# A nanobody against a plant NAD(P)-binding domain-containing protein

Target sequence: MLYTKERGPHAYWAKKGIVDARPDHILNLINYEDAASLCVTVLKKGFRKEVFMGCDNHPLSRQEVMDIMNGSGKFKDKFKAFTGKDGPLGKKMNCDKTRTKTGWQPKYTSFAEFIQNVA

Starting nanobody: QVQLVESGGGVVQAGGSLRLSCAASGSIASLFRLAWYRQAPGNVRRLVAAIFTKKGTINYEDSVRGRFTISRDNAENTVSLQMNSLKPEDTAIYYCNVLDLSRSYRGSGTSWGQGTQVTVSS

Backbone model:
Amino acid sequence: MLYTKERGPHAYWAKKGIVDARPDHILNLINYEDAASLCVTVLKKGFRKEVFMGCDNHPLSRQEVMDIMNGSGKFKDKFKAFTGKDGPLGKKMNCDKTRTKTGWQPKYTSFAEFIQNVA
Amino acid sequence: QVQLVESGGGVVQAGGSLRLSCAASGSIASLFRLAWYRQAPGNVRRLVAAIFTKKGTINYEDSVRGRFTISRDNAENTVSLQMNSLKPEDTAIYYCNVLDLSRSYRGSGTSWGQGTQVTVSS
Repeated sequence: MLYTKERGPHAYWAKKGIVDARPDHILNLINYEDAASLCVTVLKKGFRKEVFMGCDNHPLSRQEVMDIMNGSGKFKDKFKAFTGKDGPLGKKMNCDKTRTKTGWQPKYTSFAEFIQNVA
Repeated sequence: QVQLVESGGGVVQAGGSLRLSCAASGSIASLFRLAWYRQAPGNVRRLVAAIFTKKGTINYEDSVRGRFTISRDNAENTVSLQMNSLKPEDTAIYYCNVLDLSRSYRGSGTSWGQGTQVTVSS
């Protein structure tokens, strides 16, 4: 899941207000700037026929994403609730292999850090 | 990681009251969010109430607004949930939860208690 301050799953759900999805589904997140810098790094180093994982190693549930957004005080939209109880739980993933192979590191270590300190 | 222990659950008649308490193993003053969740039978764990500590903002699930009160005591490192006008649909396991955003990247900032059962009989 890609994000900026104004774009991403948090913005989409905030606009909806009430979302028919389970609150505990796990999201693997990355800032748009960091996703772009990973792409540039891969291109510059000339990797071929390989798959790279773009995430910040700080997965969050849907509810935690919205808690961070709402608790920041930096957003006008008013999210109310996730109402679903079905659907996939998701998986916590990491990009340790990608970081080791490419030497790339994200600028923003987590969605929480970005929202609290940068956005 | 902060350890959390809930207490105060039990069986109560509809219309009654219970007060849940959550003891934290460390300071709660600088945690980003303090919360109560509940898991009803056949459902997933859902947010009931939260305190966002910086501004003291409080959020409630719509079905409990006006009946439940979340509070904190920074001196005793406790989070409480006063539950009034209880209904059978409030029957659930109640979990204390905190979110600590002071850590830059290692592990989850989320901690859960073991849960306490609340049963509301009609």

The target is an NAD(P)-binding domain-containing protein from Euphyllophyta, possibly a single domain of it. Numbering runs sequentially along each chain, without an antibody scheme. Every structure and outcome here is computed, and none is measured in an assay.

The site centres on the target helix bearing E64, D67, I68 and G71, with A112 and Q116 on another helix and H58 in a loop. The nanobody's CDRs cover this region, while framework R46 hydrogen-bonds to the backbone of target F82, T83 and G84. Each mutant is made from the working design, the best so far, and compared with it.

## The helical face

Q: Is F52N+L99I likely to hurt the interaction with the target?

A: Yes, it is predicted to hurt badly. In the working design, F52 in CDR2 rests on target D67 and G71, and L99 in CDR3 lies against target I68. The mutant has no reliable pose. Glycine leaves a flat patch on a helix, which a small polar asparagine may cover less well than a ring.

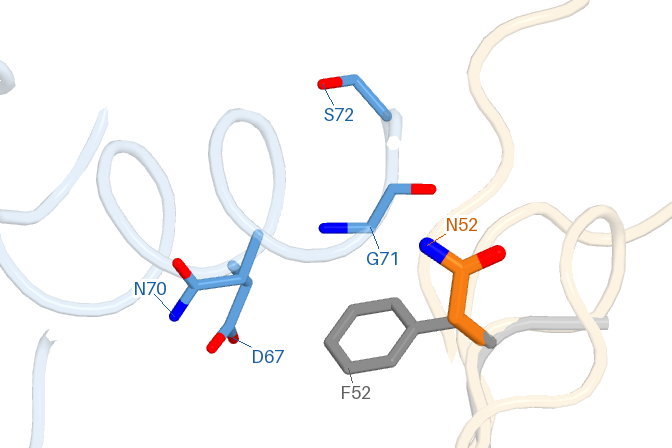
F52N laid onto the earlier pose near target D67 and G71, with the old side chain gray, the new one orange and target residues blue. Only one of the repeated predictions is pictured each time, with dashes for its possible hydrogen bonds; a bond that most other predictions lack is treated as absent in the text.

Q: Would L101Y+S104T+T110A count as affinity maturation?

A: No, predicted affinity falls sharply, and the complex cannot be placed with confidence. Within CDR3, L101 normally touches target A112 and Q116, T110 hydrogen-bonds to target E64, and S104 has no steady partner. Alanine cannot make that bond, and tyrosine may crowd the leucine's space.

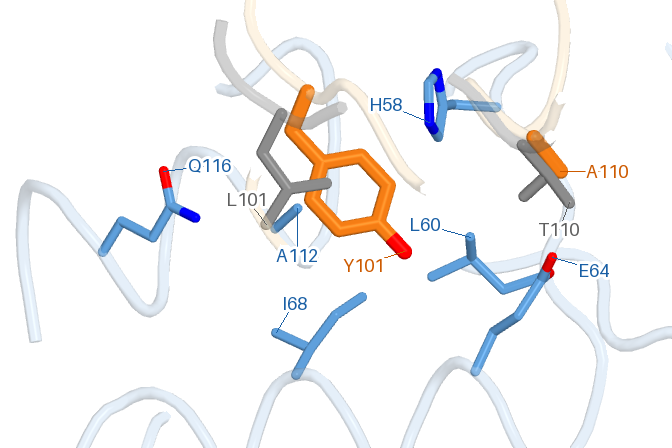
L101Y and T110A near target E64, A112 and Q116.

Q: What's the verdict on R33F+T110K?

A: Unfavourable, with weaker predicted binding. In CDR1, F33 still touches target D67 but cannot form the arginine's salt bridge. K110 only grazes target E64, despite its complementary charge. The pose also shifts, and framework R46 loses its hydrogen bonds to the target backbone.

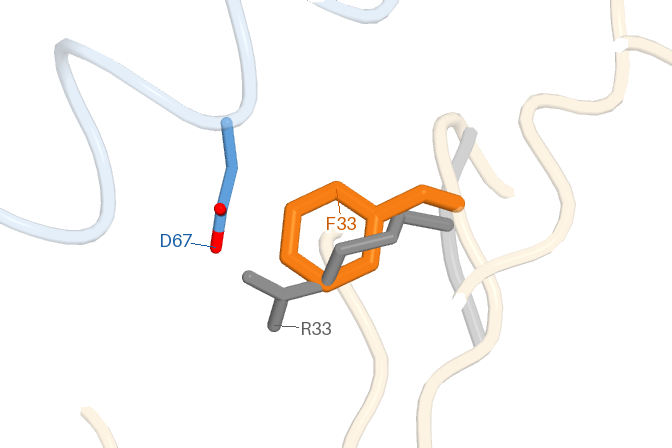
R33F beside target D67.

Q: Which should bind more tightly, L99I+S104N+T110I or the working design?

A: The working design, by a wide predicted margin. No dependable pose emerges for these CDR3 changes. Isoleucine at 110 lacks the hydroxyl that bonds to target E64, and at 99 its branch near the backbone may fit target I68 less well.

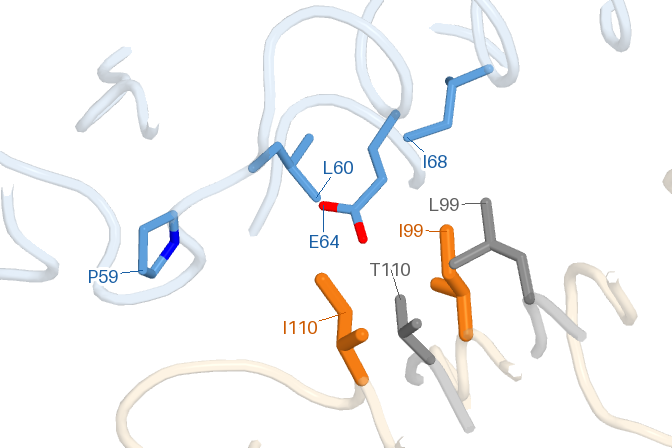
T110I and L99I near target E64 and I68.

Q: Good or bad for binding: F52L+L101R+S104N?

A: Very bad, in the prediction. The ring over target G71 is gone, and a charge replaces the leucine beside target A112. Either could be costly, but the pose is too uncertain to tell.

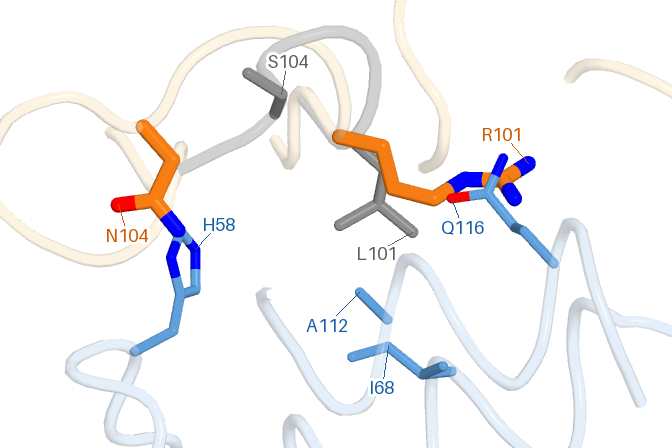
L101R and S104N laid onto the earlier pose near target H58, A112 and Q116.

Q: Should we expect F52H+L99W to weaken the interaction?

A: Yes, a large loss is predicted, with no trustworthy pose. Histidine offers target D67 and G71 a smaller, more polar ring, while tryptophan may be too bulky against target I68.

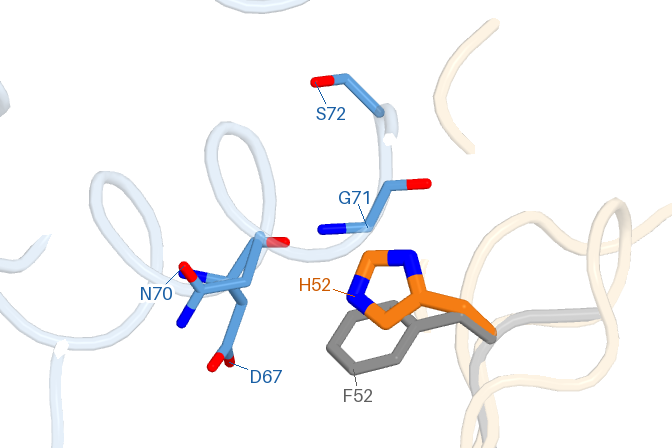
F52H laid onto the earlier pose near target D67 and G71.

Q: Does F52H+Y105R+T110R mature affinity?

A: No, computed affinity erodes severely. Besides altering the ring at 52, this mutant replaces CDR3's Y105, whose backbone hydrogen-bonds to target H58, and T110, the partner of target E64. The modelled complex is unreliable, so added positive charge appears insufficient even near an acidic helix.

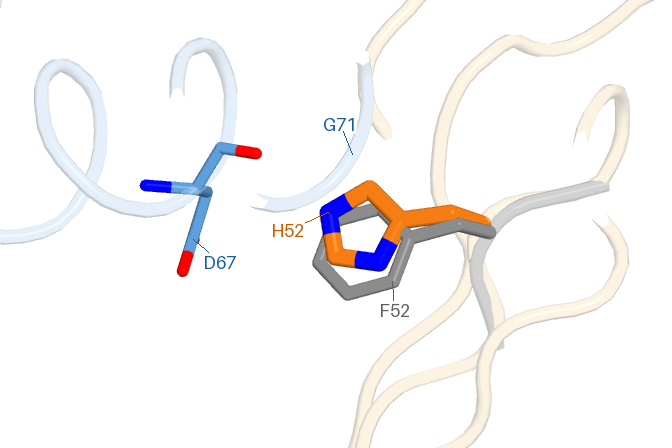
F52H laid onto the earlier pose beside target D67 and G71.

Q: How does L101Y+Y105M+T110I fare?

A: Unfavourably, with much weaker predicted binding and no settled pose. F52 is intact, so altering CDR3 is enough to cause the loss. Bulk near target A112 and the missing hydroxyl near target E64 are both plausible causes.

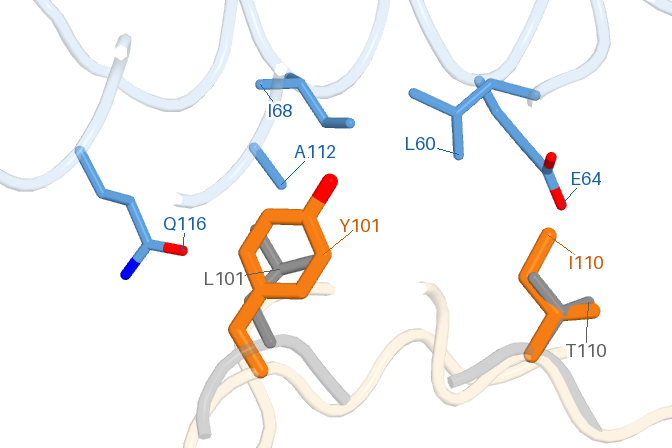
L101Y and T110I laid onto the earlier pose near target E64, A112 and Q116.

Q: Compare F32T+G107S+T110N with the working design: which is expected to bind more tightly?

A: The working design is, by far. Its F32 in CDR1 spans target I68, G71 and Q116, a patch probably too broad for threonine, whereas G107 in CDR3 just brushes target H58. The mutant's pose is unresolved, so the effect of swapping the polar group at 110 is unknown.

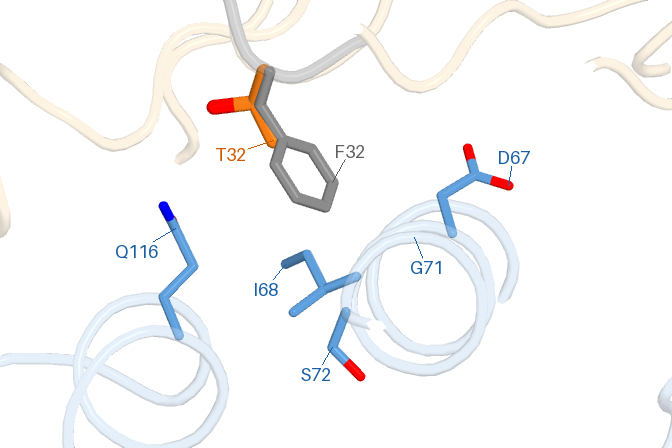
F32T laid onto the earlier pose near target I68, G71 and Q116.

## CDR2 and its neighbours around G71 and G73

Q: Is R33Y+K55L good or bad for binding?

A: Bad, with a steep predicted drop and no credible pose. K55 in CDR2 scarcely reaches target G73, so losing the salt bridge from R33 to target D67 seems the likelier cause.

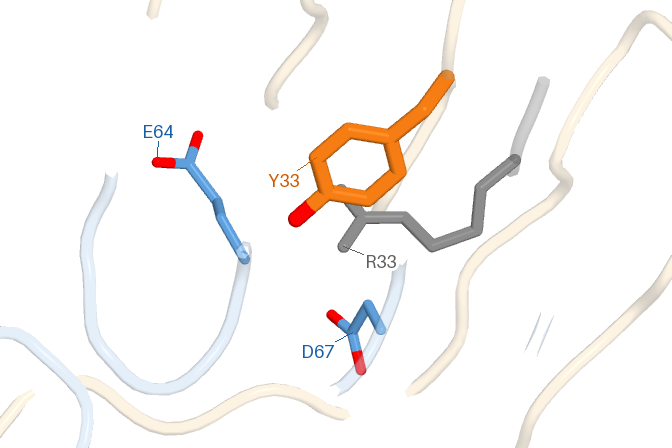
R33Y near target E64 and D67.

Q: Is F52Y+L101A likely to harm the interaction?

A: Yes, it is predicted to harm it greatly. Tyrosine keeps a ring at 52, but alanine removes most of the side chain that meets target A112 and Q116. With the pose in doubt, neither change can be singled out.

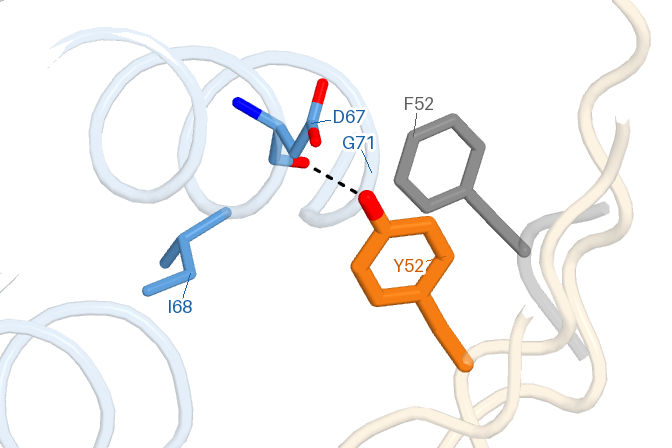
F52Y near target D67, I68 and G71.

Q: Would T53K+T57Y be considered affinity-maturing?

A: Yes, predicted affinity improves. Neither CDR2 threonine has a steady target contact, and K53 gains none, but Y57 reaches target G73. Binder F32 also picks up target D67, and binder R106 meets target N57, although framework D62 loses its salt bridge to target K80. A ring covering an exposed glycine is a plausible reason, though Y57 is not tested alone. Both changes enter the working design.

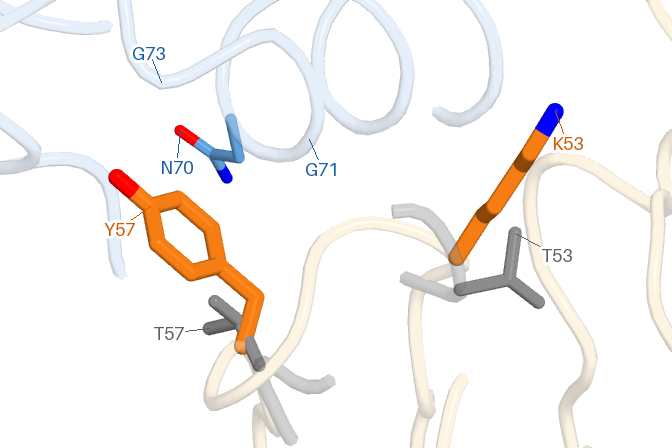
T57Y and T53K near target N70, G71 and G73.

Q: What's the verdict on F52Y+G107D?

A: Unfavourable: modelled binding weakens. Y52 keeps the packing on target D67 and G71 and adds a hydrogen bond to D67. However, D107 loses the glycine's light contact with target N57, H58 and P59, and binder Y105 and R106 lose their hold on that loop. Binder Y57 also moves from target G73 to N70. The disturbance to CDR3 may outweigh the new bond.

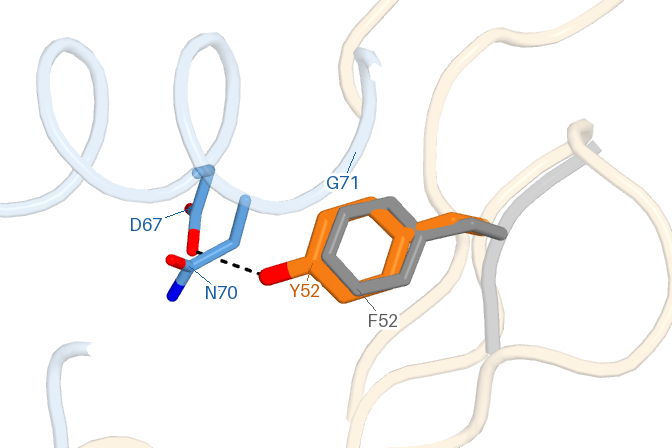
F52Y beside target D67, N70 and G71.

## CDR1 and CDR3, from the helices to the H58 loop

Q: Which is the tighter predicted binder, F32W+Y105L+R106K or the working design?

A: The working design, by a long way. W32 keeps target I68 and Q116 but gives up D67 and G71. L105 loses the backbone bond to target H58. K106, although still positive, retains neither the arginine's packing on target N57 nor its salt bridge to target D96. Similar chemistry does not guarantee a similar fit.

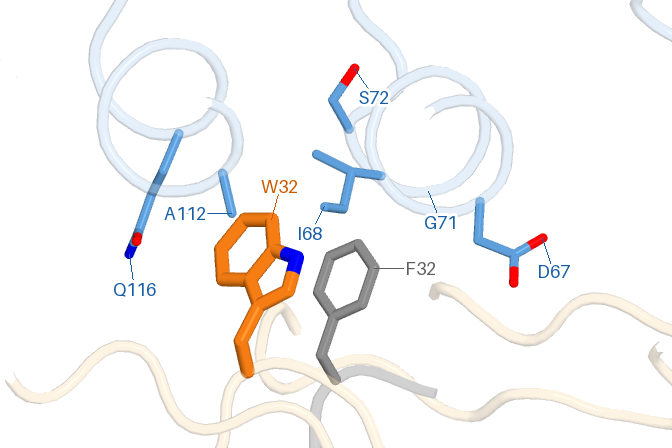
F32W near target D67, I68, G71 and Q116.

Q: Good or bad for binding: R33Y+T110V?

A: Bad, as modelled. Y33 touches target D67 without the salt bridge, while V110 packs against target E64, which T110 now only skims. Packing is gained and lost elsewhere, and binder Y105 loses its bond to target H58. As with R33F, a ring seems a poor substitute for the charge.

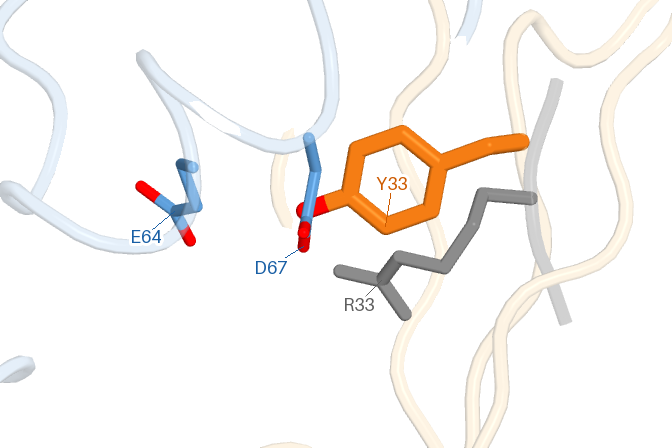
R33Y beside target E64 and D67.

Q: Is R33S+Y105R expected to hurt the interaction?

A: Yes, severely, and the prediction gives no firm pose. Serine is too short and uncharged to replace the bridge to target D67. Arginine at 105 could in principle keep the backbone bond to target H58, but whether it does is unknown.

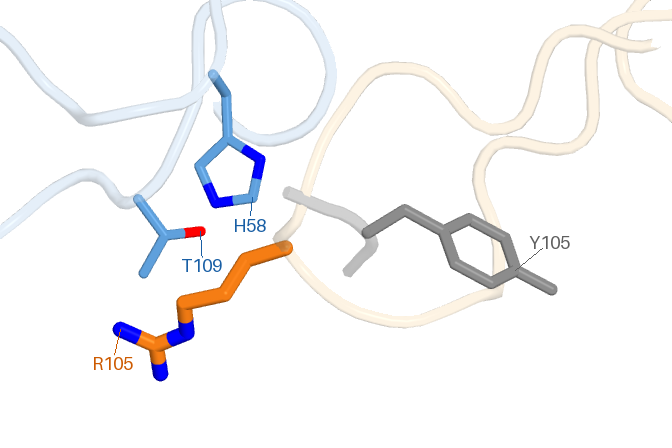
Y105R laid onto the earlier pose near target H58 and T109.

Q: Would K54R+S104L+R106Y mature affinity?

A: Yes, computed affinity rises. R54 in CDR2 keeps the lysine's contact with target G73. L104 packs against target H58, which serine hardly reached. Y106 trades the salt bridge for hydrogen bonds to target N94 and D96, packs on N94, and pairs backbone to backbone with target N57.

Binder Y105 also gains target N57, binder Y57 shifts from target G73 to N70, and binder F32 lets go of target Q116. A closer CDR3 fit probably explains the gain, though no change is isolated. All three join the working design.

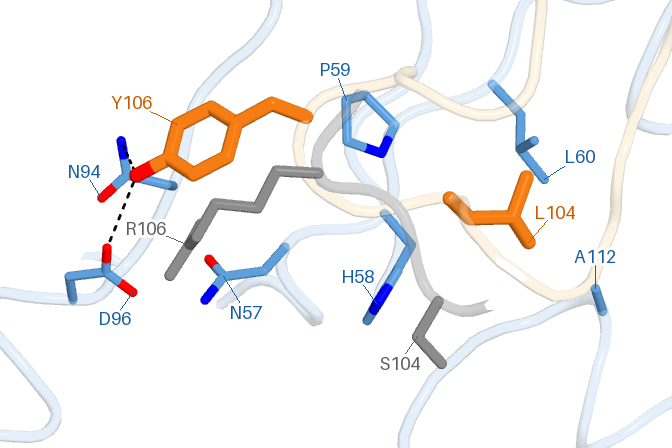
R106Y and S104L near target N57, H58, N94 and D96.

Q: What's the verdict on F32V+L101N?

A: Unfavourable, with far weaker predicted binding and no convincing pose. F32 covers target D67, I68 and G71, while L101 covers target I68, A112 and Q116. Shrinking one and making the other polar probably strips the nonpolar cover around I68.

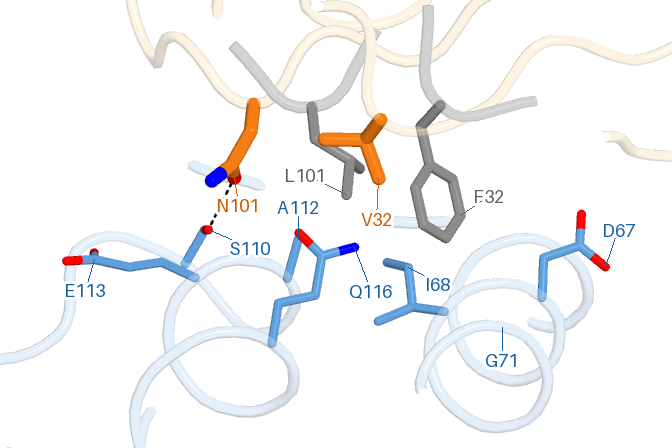
L101N and F32V near target I68, G71, A112 and Q116.

## The whole interface

The best design carries T53K+K54R+T57Y+S104L+R106Y. Its modelled interface is confident, and it is predicted to bind far better than the starting nanobody.

Final nanobody: QVQLVESGGGVVQAGGSLRLSCAASGSIASLFRLAWYRQAPGNVRRLVAAIFKRKGYINYEDSVRGRFTISRDNAENTVSLQMNSLKPEDTAIYYCNVLDLSRLYYGSGTSWGQGTQVTVSS

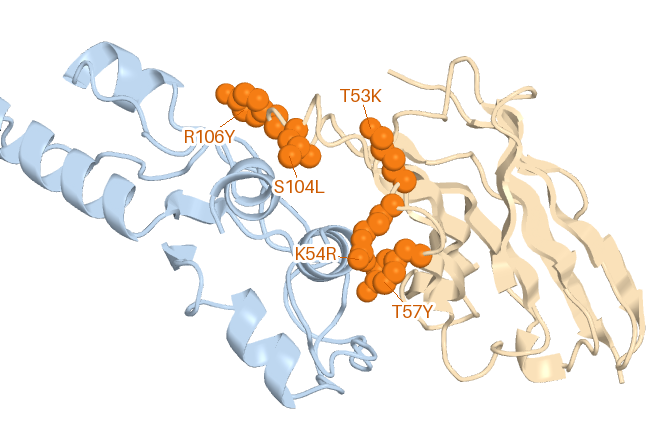
The final complex, with the target pale blue, the binder pale orange and side chains that differ from the start as orange spheres.

Every mutant combines changes, so preferences at single positions are inferences. On the helical face, the predictions favor binder F32 and F52 over target D67 and G71, leucines at 99 and 101 around target I68, and R33 paired with target D67. They also favor keeping T110 near target E64 and framework R46 against the target backbone at F82 to G84.

At the edges, they favor a binder tyrosine at 57 over target N70 and G71, a leucine at 104 against target H58, and tyrosines at 105 and 106, which together pack and hydrogen-bond around target N57, N94 and D96. They argue against removing the charge at binder position 33, replacing G107, or altering the size, shape or polarity of the side chains at 32, 52, 99 and 101.